How do you grip a surface where greasy side chains lie among charged ones? On our target, a DUF1491 family protein from Alphaproteobacteria, a helix and a neighbouring strand display tryptophan, leucine and methionine beside lysine and arginine. A binder has to cover the former without stranding the latter away from water. Every structure and outcome here comes from computation, and none from an experiment.

The target sequence: MSEARLKAEIWVKALMRRAWSQNVPALLMRRGEDSAGAVIIKMNGGPGSRTVIYARGLLADGRWGWRRASGKDALDDLEAHAYVERQVRFDSDLWVVEIEASDLTQFVDDPVEG

Our starting minibinder, 81 residues long: GLSREERLERLRERRLEKLRREALKAAREVKRAARRALDAADDDDIDAIAARTSAQVQAVGVKYERLTDEVSDEHYRLLSQ

Predicted structure:
């Protein structure tokens, strides 16, 4: 089955609307390139919680999906900010969205690295 | 000095940051009020409180999306000048 890929802006807006419809704030940290910009998702479960950052990539089991780009450990606020700043410097087209929850599987359809 | 494009990008970032803080604060206030209402409610009111709370949080999200679109539109307008 052949299917047109959604423009990045449309996909990001759909993600954010899905979270808000579940009473979960989704916040645009950085606007990226509308058509094909890559997306980074920051998962933050609330005040005092730590952040896990996901990006698209090849998972350990060979599936293409949401990989833990921040590594094994969750990040505090300063670490998360520095990581994102570095990524945006290398890829100025990048979208960054924060979801105020801890479980990304509730908001995306692709596999998520556990 | 920053270039004009860099100054416009920083302006967009500052405006987005303000909108994020306001949206998150608004959503948290709605949820806090809902917790208080649920603590005082009998069983017959629970579904009504939940429905109202969901509608209020969704309204925060709809307003937030509109405001971030306005920031984006203004940014592109300024870039084209």
């Amino acid at each position: 089955m052949s299917e047109a890929r959604l423009k990045a802006e449309i996909w990001v807006k759909a993600l954010m609307r899905r979270a808000w419809s579940q009473n979960v704030p989704a916040l645009l940290m950085r606007r990226g390139e509308d058509s094909a910009g890559a997306v980074i998702i920051k998962m933050n479960g609330g005040p005092g919680s730590r952040t896990v950052i996901y990006a698209r990539g090849l998972l350990a089991d060979g599936r293409w999906g949401w990989r833990r780009a921040s590594g094994k450990d969750a990040l505090d606020d300063l670490e998360a900010h520095a990581y994102v700043e570095r990524q945006v410097r290398f890829d100025s087209d990048l979208w960054v969205v924060e979801i105020e929850a801890s479980d990304l599987t509730q908001f995306v359809d692709d596999p998520v690295e556990g | 000095g920053l270039s004009r494009e860099e100054r416009l990008e920083r302006l967009r970032e500052r405006r987005l940051e303000k909108l994020r803080r306001e949206a998150l604060k608004a959503a948290r206030e709605v949820k806090r009020a809902a917790r208080r209402a649920l603590d005082a409610a009998d069983d017959d009111d629970i579904d009504a409180i939940a429905a109202r709370t969901s509608a209020q949080v969704q309204a925060v999200g709809v307003k937030y999306e509109r405001l971030t679109d306005e920031v984006s539109d203004e940014h592109y307008r300024l870039l084209s000048q």

From the binder's first helix, Arg20 and Leu24 rest on target Leu27. From its second, Val57, Val60 and Tyr64 gather around target Trp20. Each step makes substitutions in the best design so far, which we call the reference. Residues belong to the binder unless I assign them to the target.

We begin with p.Arg20Glu, p.Ala55Arg and p.Ser72Trp. Arg20 lies against target Leu27 and Met29 and hydrogen-bonds to that strand's backbone, Ala55 has no steady partner, and Ser72 hydrogen-bonds to target Arg31. The variant is predicted to bind far worse. No reliable pose emerges. Glutamate cannot donate arginine's hydrogen bonds, which may matter, although the substitutions are not separated.

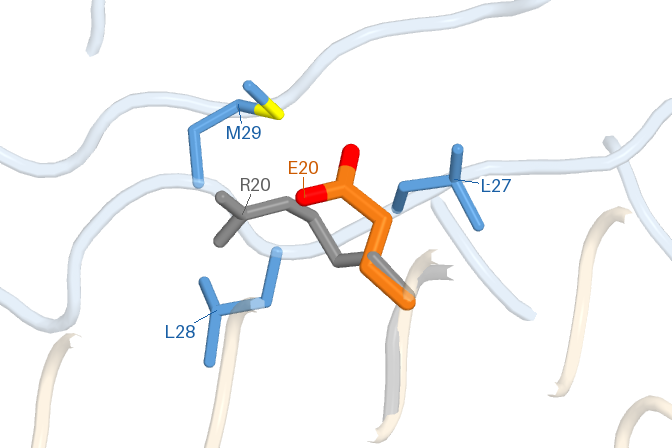
Overlay of p.Arg20Glu near target Leu27, Leu28 and Met29, with the old side chain gray, the new one orange and target residues blue. Throughout, dashed lines are the polar contacts of just the one model drawn; the text follows the consensus of the predictions, so the two can differ.

Next come p.Ser72Trp and p.Tyr76Glu. Ser72 meets target Arg31, while Tyr76 only grazes target Arg31 and Asp34. This pair is predicted to bind better, and both substitutions enter the reference. Trp72 lies against target Arg30 and Arg31, and Glu76 forms a salt bridge to the latter, as do Asp69 and Asp73. Arginine suits both an aromatic face and a carboxylate, so either substitution could be helping.

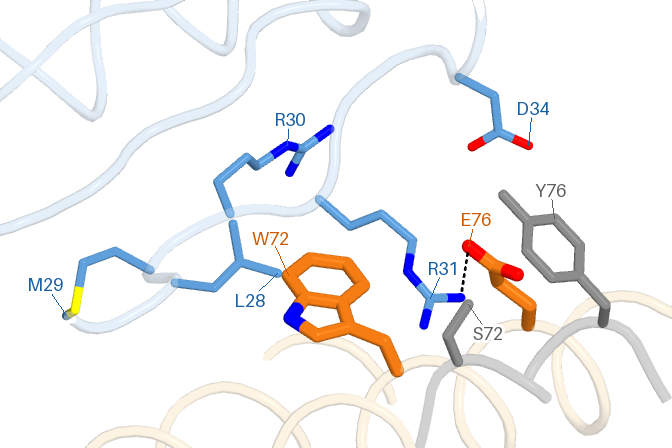
Close-up of p.Ser72Trp and p.Tyr76Glu with target Arg30, Arg31 and Asp34.

On that background, consider p.Leu16Val, p.Asp69Ser and p.Glu76Gln. Leu16 brushes target Met29, Asp69 pairs with target Lys13 and Arg31, and Glu76 shares that arginine. Predicted binding is far worse. The binder sits differently, and none of the new residues finds a steady partner. Removing acids that face a basic patch is a plausible cause.

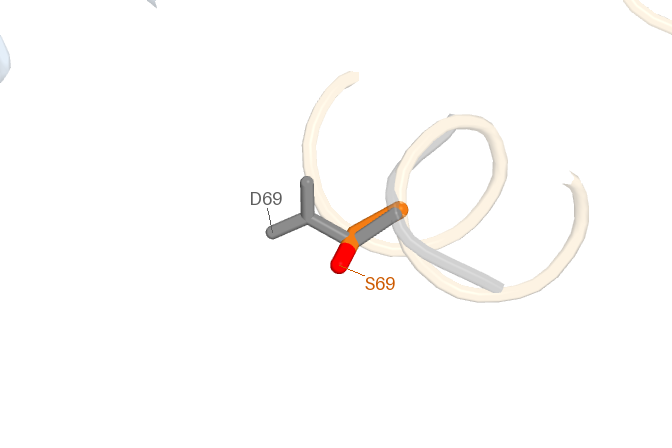
The old and new side chains of p.Asp69Ser, superimposed.

Now take p.Arg20Tyr, p.Ala27Val and p.Gln58Leu. Arg20 covers target Leu27 and Met29 and here pairs with target Glu98; Ala27 touches target Trp20, and Gln58 target Ser21. The result is predicted to bind much worse. In a shifted pose, Val27 and Leu58 both reach target Trp20, but Tyr20 keeps only target Leu27. The added hydrophobic bulk apparently cannot replace what arginine supplies.

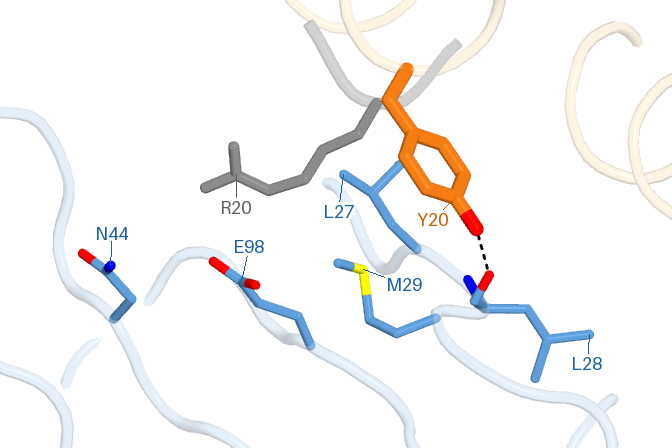
Close-up of p.Arg20Tyr with target Leu27, Met29 and Glu98.

The following step combines p.Val57Glu, p.Gln58Val and p.Asp73Tyr. Val57 nestles against target Trp20 and Asn23, Gln58 meets target Ser21, and Asp73 pairs with target Arg31. Here the prediction is far worse binding. The binder slides, leaving Glu57 on target Met29 and the other new residues without steady contacts. Both a charge at a hydrophobic position and the lost salt bridge could contribute.

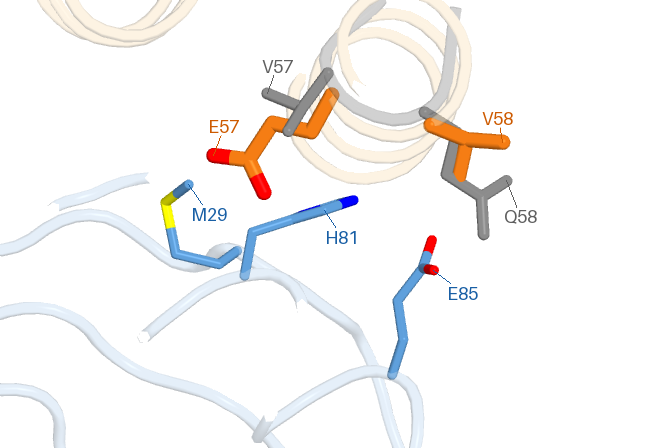
Overlay of p.Val57Glu and p.Gln58Val with target Met29, His81 and Glu85.

What about p.Glu13Asp, p.Glu65Gln and p.Trp72Asp? Glu13 sits near the like charge of target Glu85, Glu65 pairs with target Arg17, and Trp72 covers target Arg30 and Arg31. This design is predicted to bind far worse. It has no dependable pose to inspect, but I suspect that aspartate, despite its complementary charge, cannot stand in for tryptophan's broad ring.

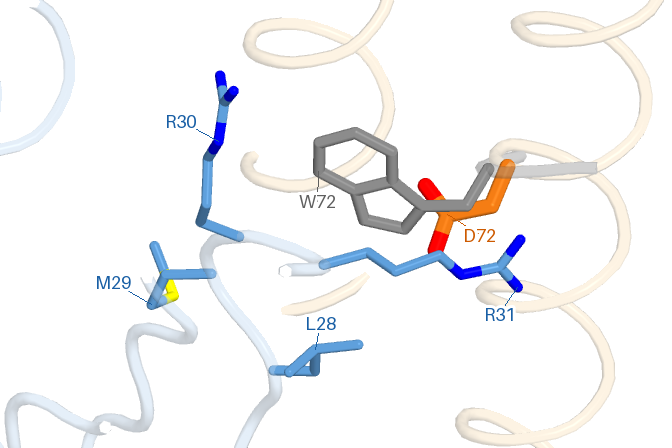
Overlay of p.Trp72Asp with target Arg30 and Arg31.

We turn to p.Arg12Phe with p.Glu65Gln. Arg12 lies near another positive charge, target Arg30, and Glu65 bridges to target Arg17. Binding is predicted to be much worse. The pose shifts, Phe12 has no steady contact, and Gln65 merely skims target Met16 and Trp20. Position 65 seems to give up its salt bridge for little in return.

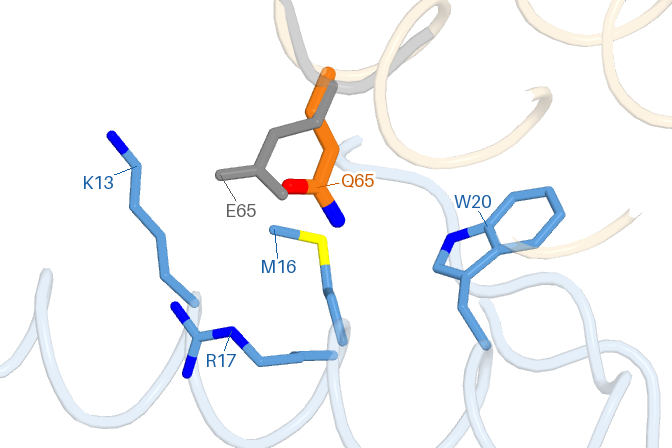
Close-up of p.Glu65Gln with target Lys13, Met16, Arg17 and Trp20.

Another step brings p.Arg20Leu, p.Ser54Tyr and p.Thr68Gln. Arg20 spans target Leu27, Met29 and Glu98, Ser54 grazes target Ser21 and Asn23, and Thr68 rests on target Leu28. Together they make predicted binding far worse. With no trustworthy pose, the cause stays open, though leucine lacks both the reach and the polar tip of arginine.

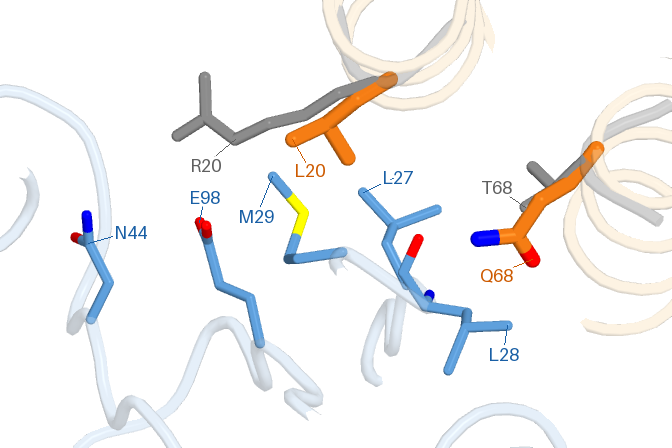
Overlay of p.Arg20Leu and p.Thr68Gln with target Leu27, Leu28 and Met29.

Then we have p.Arg20Trp and p.Leu24Tyr. The old residues share target Leu27, with Leu24 also touching target Pro25 and Glu100. The aromatic version is predicted to bind far worse. It docks another way, Trp20 against target Leu78 and His81, and Tyr24 against target Asp77. Perhaps the rings are too bulky for the original fit.

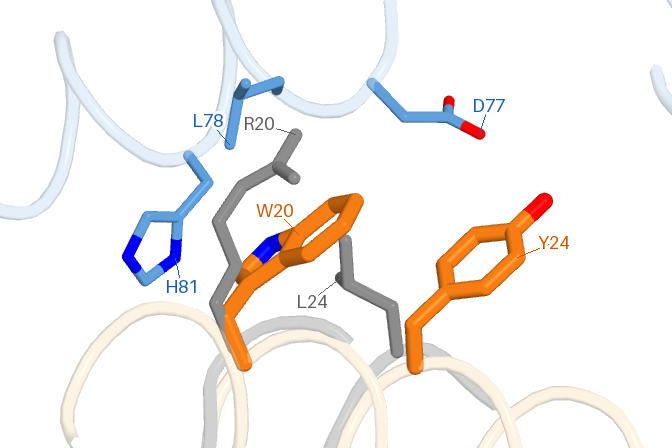
Overlay of p.Arg20Trp and p.Leu24Tyr with target Asp77, Leu78 and His81.

On the second helix, try p.Val57Leu and p.Glu65Gln. Val57 contacts target Trp20 and Asn23, and Glu65 pairs with target Arg17. We get far worse predicted binding. Leu57 moves onto target Leu27 and Met29, while Gln65 just reaches target Val88. Because p.Glu65Gln also appears in earlier losses, we cannot single out the leucine.

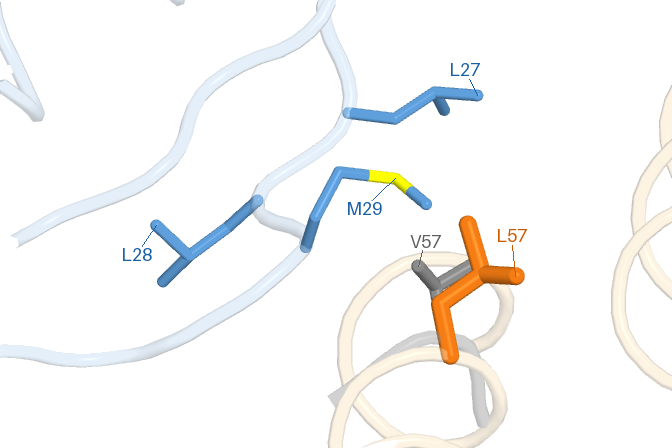
Overlay of p.Val57Leu with target Leu27, Leu28 and Met29.

Next are p.Leu16Met, p.Glu65Tyr and p.Thr68Leu. Leu16 brushes target Met29, Glu65 bridges to target Arg17, and Thr68 touches target Leu28. This combination is predicted to bind much worse. The new residues do find hydrophobic partners, target Met29, Met16 and Leu27 respectively. But the pose shifts, parting Ala27 from target Trp20 and Asp69 from target Lys13, which may outweigh those gains.

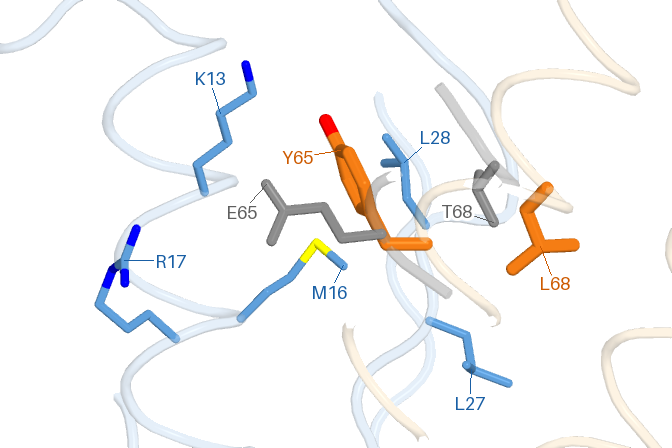
Close-up of p.Glu65Tyr and p.Thr68Leu with target Met16, Arg17, Leu27 and Leu28.

Consider p.Arg28Tyr, p.Trp72Arg and p.Glu76Gln. Arg28 touches target Pro47 and pairs with target Glu100, while Trp72 and Glu76 both engage target Arg31. The variant is predicted to bind far worse. In its altered pose, Arg72 pairs with target Glu85 beside target Arg89, and Tyr28 and Gln76 lack steady partners. The target's basic patch plausibly repels the incoming arginine.

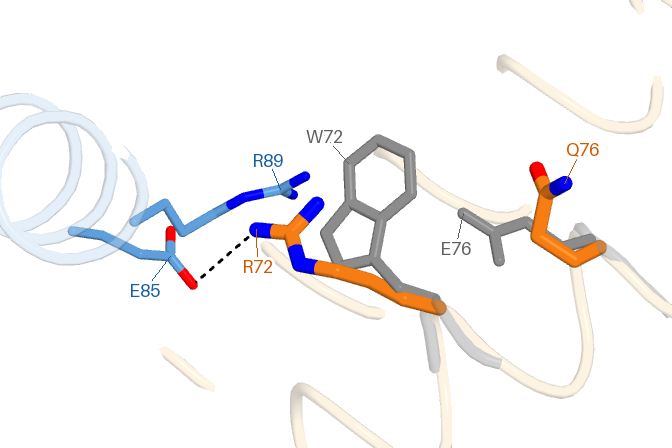
Overlay of p.Trp72Arg and p.Glu76Gln with target Glu85 and Arg89.

Now we pair p.Ala23Ser with p.Trp72Ala. Ala23 only skims target Leu27, and Trp72 lies along target Arg30 and Arg31. Predicted binding becomes far worse. The binder relocates, with Ser23 grazing target His81 and Ala72 holding nothing steadily. Losing the ring is the likelier explanation, although the serine may play a part.

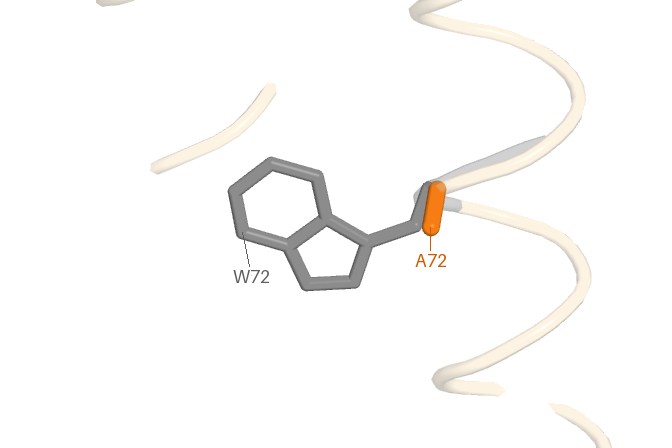
The old and new side chains of p.Trp72Ala, superimposed.

On the first helix come p.Glu13His, p.Ala23Tyr and p.Arg28Lys. Glu13 is near target Glu85, Ala23 skims target Leu27, and Arg28 bridges to target Glu100. This one is predicted to bind worse. It adopts another pose, with Tyr23 on target His81, Lys28 paired with target Asp77, and His13 unengaged. A tyrosine may not fit where alanine faces the target strand.

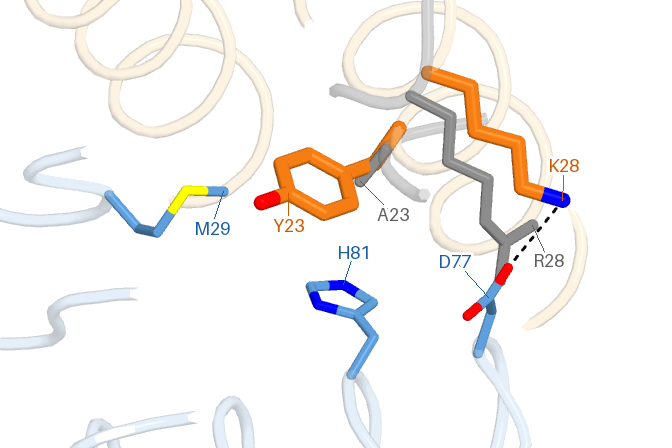
Overlay of p.Arg28Lys and p.Ala23Tyr with target Met29, Asp77 and His81.

Our next step is p.Ala27Phe, p.Trp72Glu and p.Glu76Tyr. Ala27 touches target Trp20, while Trp72 and Glu76 hold target Arg31. The prediction is worse binding. Phe27 settles among target Asp77, Leu78 and His81 in a different arrangement, and neither Glu72 nor Tyr76 keeps a partner. Releasing the target's arginines probably helps unseat the binder.

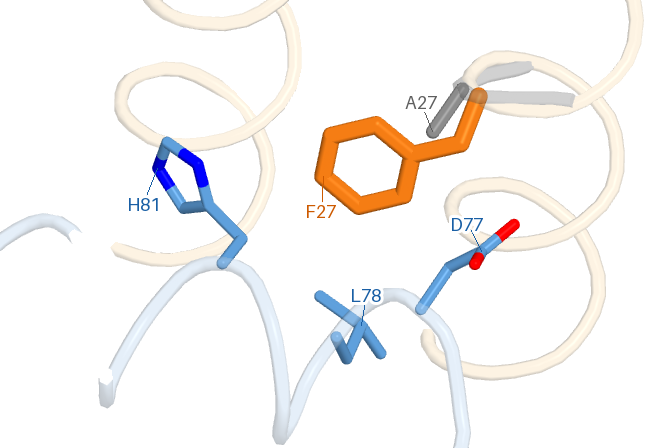
Overlay of p.Ala27Phe with target Asp77, Leu78 and His81.

Suppose acid and aromatic trade places, through p.Glu65Trp and p.Trp72Asp. Glu65 pairs with target Arg17, and Trp72 covers target Arg30 and Arg31. The exchange is predicted to bind far worse. No convincing pose is available to explain it, but the loss agrees with the other variants that give up Trp72.

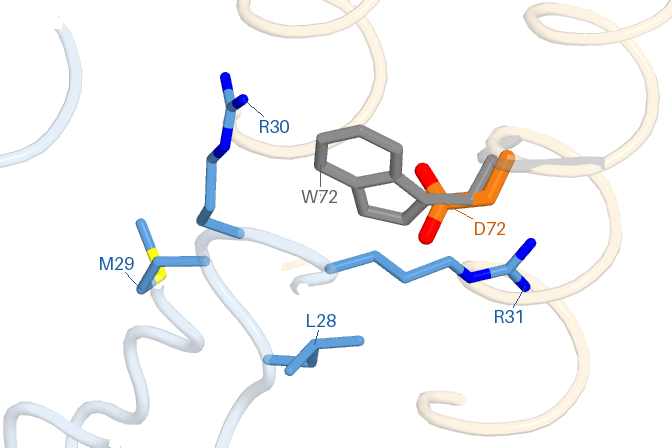
Overlay of p.Trp72Asp with target Leu28, Met29, Arg30 and Arg31.

Take p.Ser54Thr, p.Gln58Met and p.Glu65Met. Ser54 grazes target Ser21 and Asn23, Gln58 touches target Ser21, and Glu65 bridges to target Arg17. This design is predicted to bind better, and all three substitutions join the reference. Thr54 stays peripheral, but Met58 spreads across target Arg17, Trp20 and Ser21, and Met65 across target Lys13, Met16 and Arg17. Arg20 and Tyr64 also regain hydrogen bonds to the backbone of target Leu28.

Why might a salt bridge be dispensable here? Lysine and arginine have long hydrocarbon stems, and flexible methionine may follow them better than polar glutamine or a rigid ring. Still, the credit belongs to the whole set.

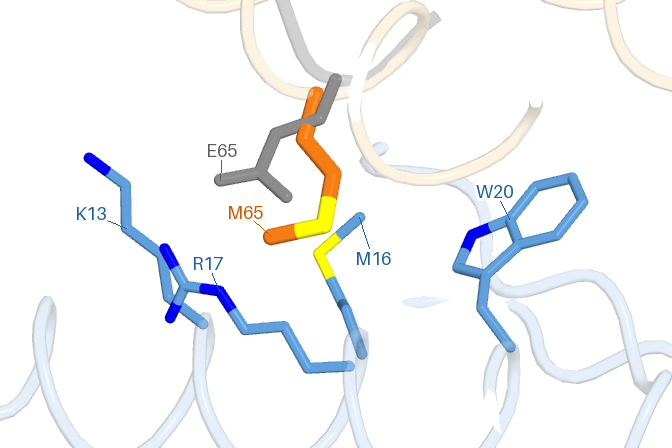
Close-up of p.Glu65Met with target Lys13, Met16, Arg17 and Trp20.

From there come p.Arg20Tyr, p.Thr54Asn and p.Met65Asp. Arg20 holds the target strand from Leu27 to Met29, Thr54 brushes target Ser21 and Asn23, and Met65 covers target Lys13, Met16 and Arg17. Binding is predicted to be far worse. No pose is reliable, but tyrosine may miss the backbone hydrogen bond, and aspartate is probably too short and polar to replace methionine.

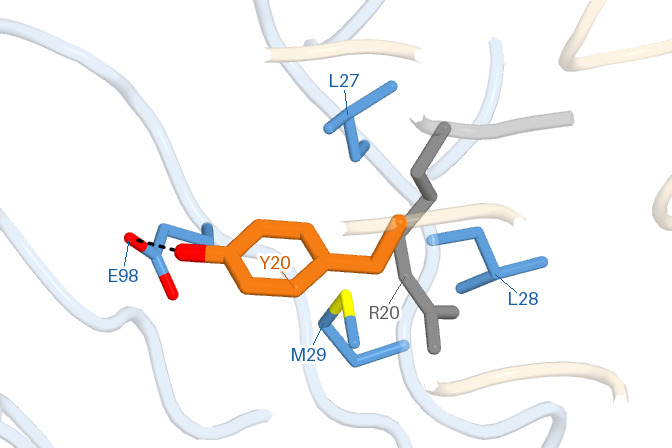
Close-up of p.Arg20Tyr with target Leu27, Leu28, Met29 and Glu98.

Now consider p.Ala27Phe and p.Glu76Gln. Ala27 lightly touches target Trp20, and Glu76 pairs with target Arg31. The pair is predicted to bind far worse. Phe27 reaches target Trp20 and Pro25, but Leu24 loses target Pro25 and Glu100, Arg20 loses its hydrogen bond to the target backbone, and Gln76 has no steady partner. Crowding by the ring and the missing salt bridge could both be responsible.

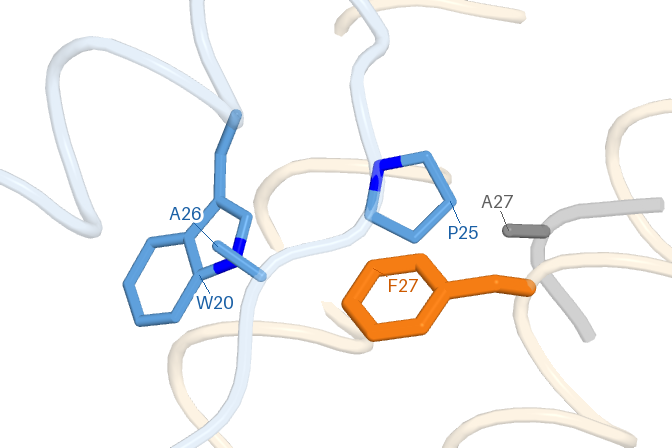
Close-up of p.Ala27Phe with target Trp20, Pro25 and Ala26.

The best design therefore carries p.Ser54Thr, p.Gln58Met, p.Glu65Met, p.Ser72Trp and p.Tyr76Glu. It is predicted to bind far better than the start, and its interface is modelled with confidence.

Its sequence: GLSREERLERLRERRLEKLRREALKAAREVKRAARRALDAADDDDIDAIAARTTAQVMAVGVKYMRLTDEVWDEHERLLSQ

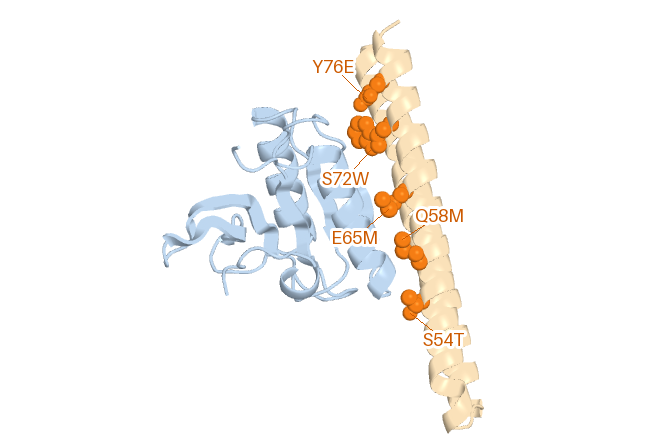
The whole final complex, with the target pale blue, the binder pale orange and side chains that differ from the start as orange spheres.

So what does this target want? Since the substitutions come in groups, the lessons for single positions are inferences. Along the target strand, the predictions favor Arg20 and Tyr64, which combine packing with hydrogen bonds to the backbone, supported by Leu24 and Thr68. Over the target helix, they favor compact valines at 57 and 60 against target Trp20, with flexible methionines at 58 and 65. At target Arg30 and Arg31, they favor the broad ring of Trp72, with acids at 69, 73 and 76 around the latter arginine.

The predictions weigh against replacing Arg20 or Trp72, neutralizing those acids, putting a charge at 57, or crowding positions 23, 24 and 27 with aromatic rings. They favor hydrophobic side chains that follow the target's surface while leaving the backbone hydrogen bonds and the acidic cluster in place.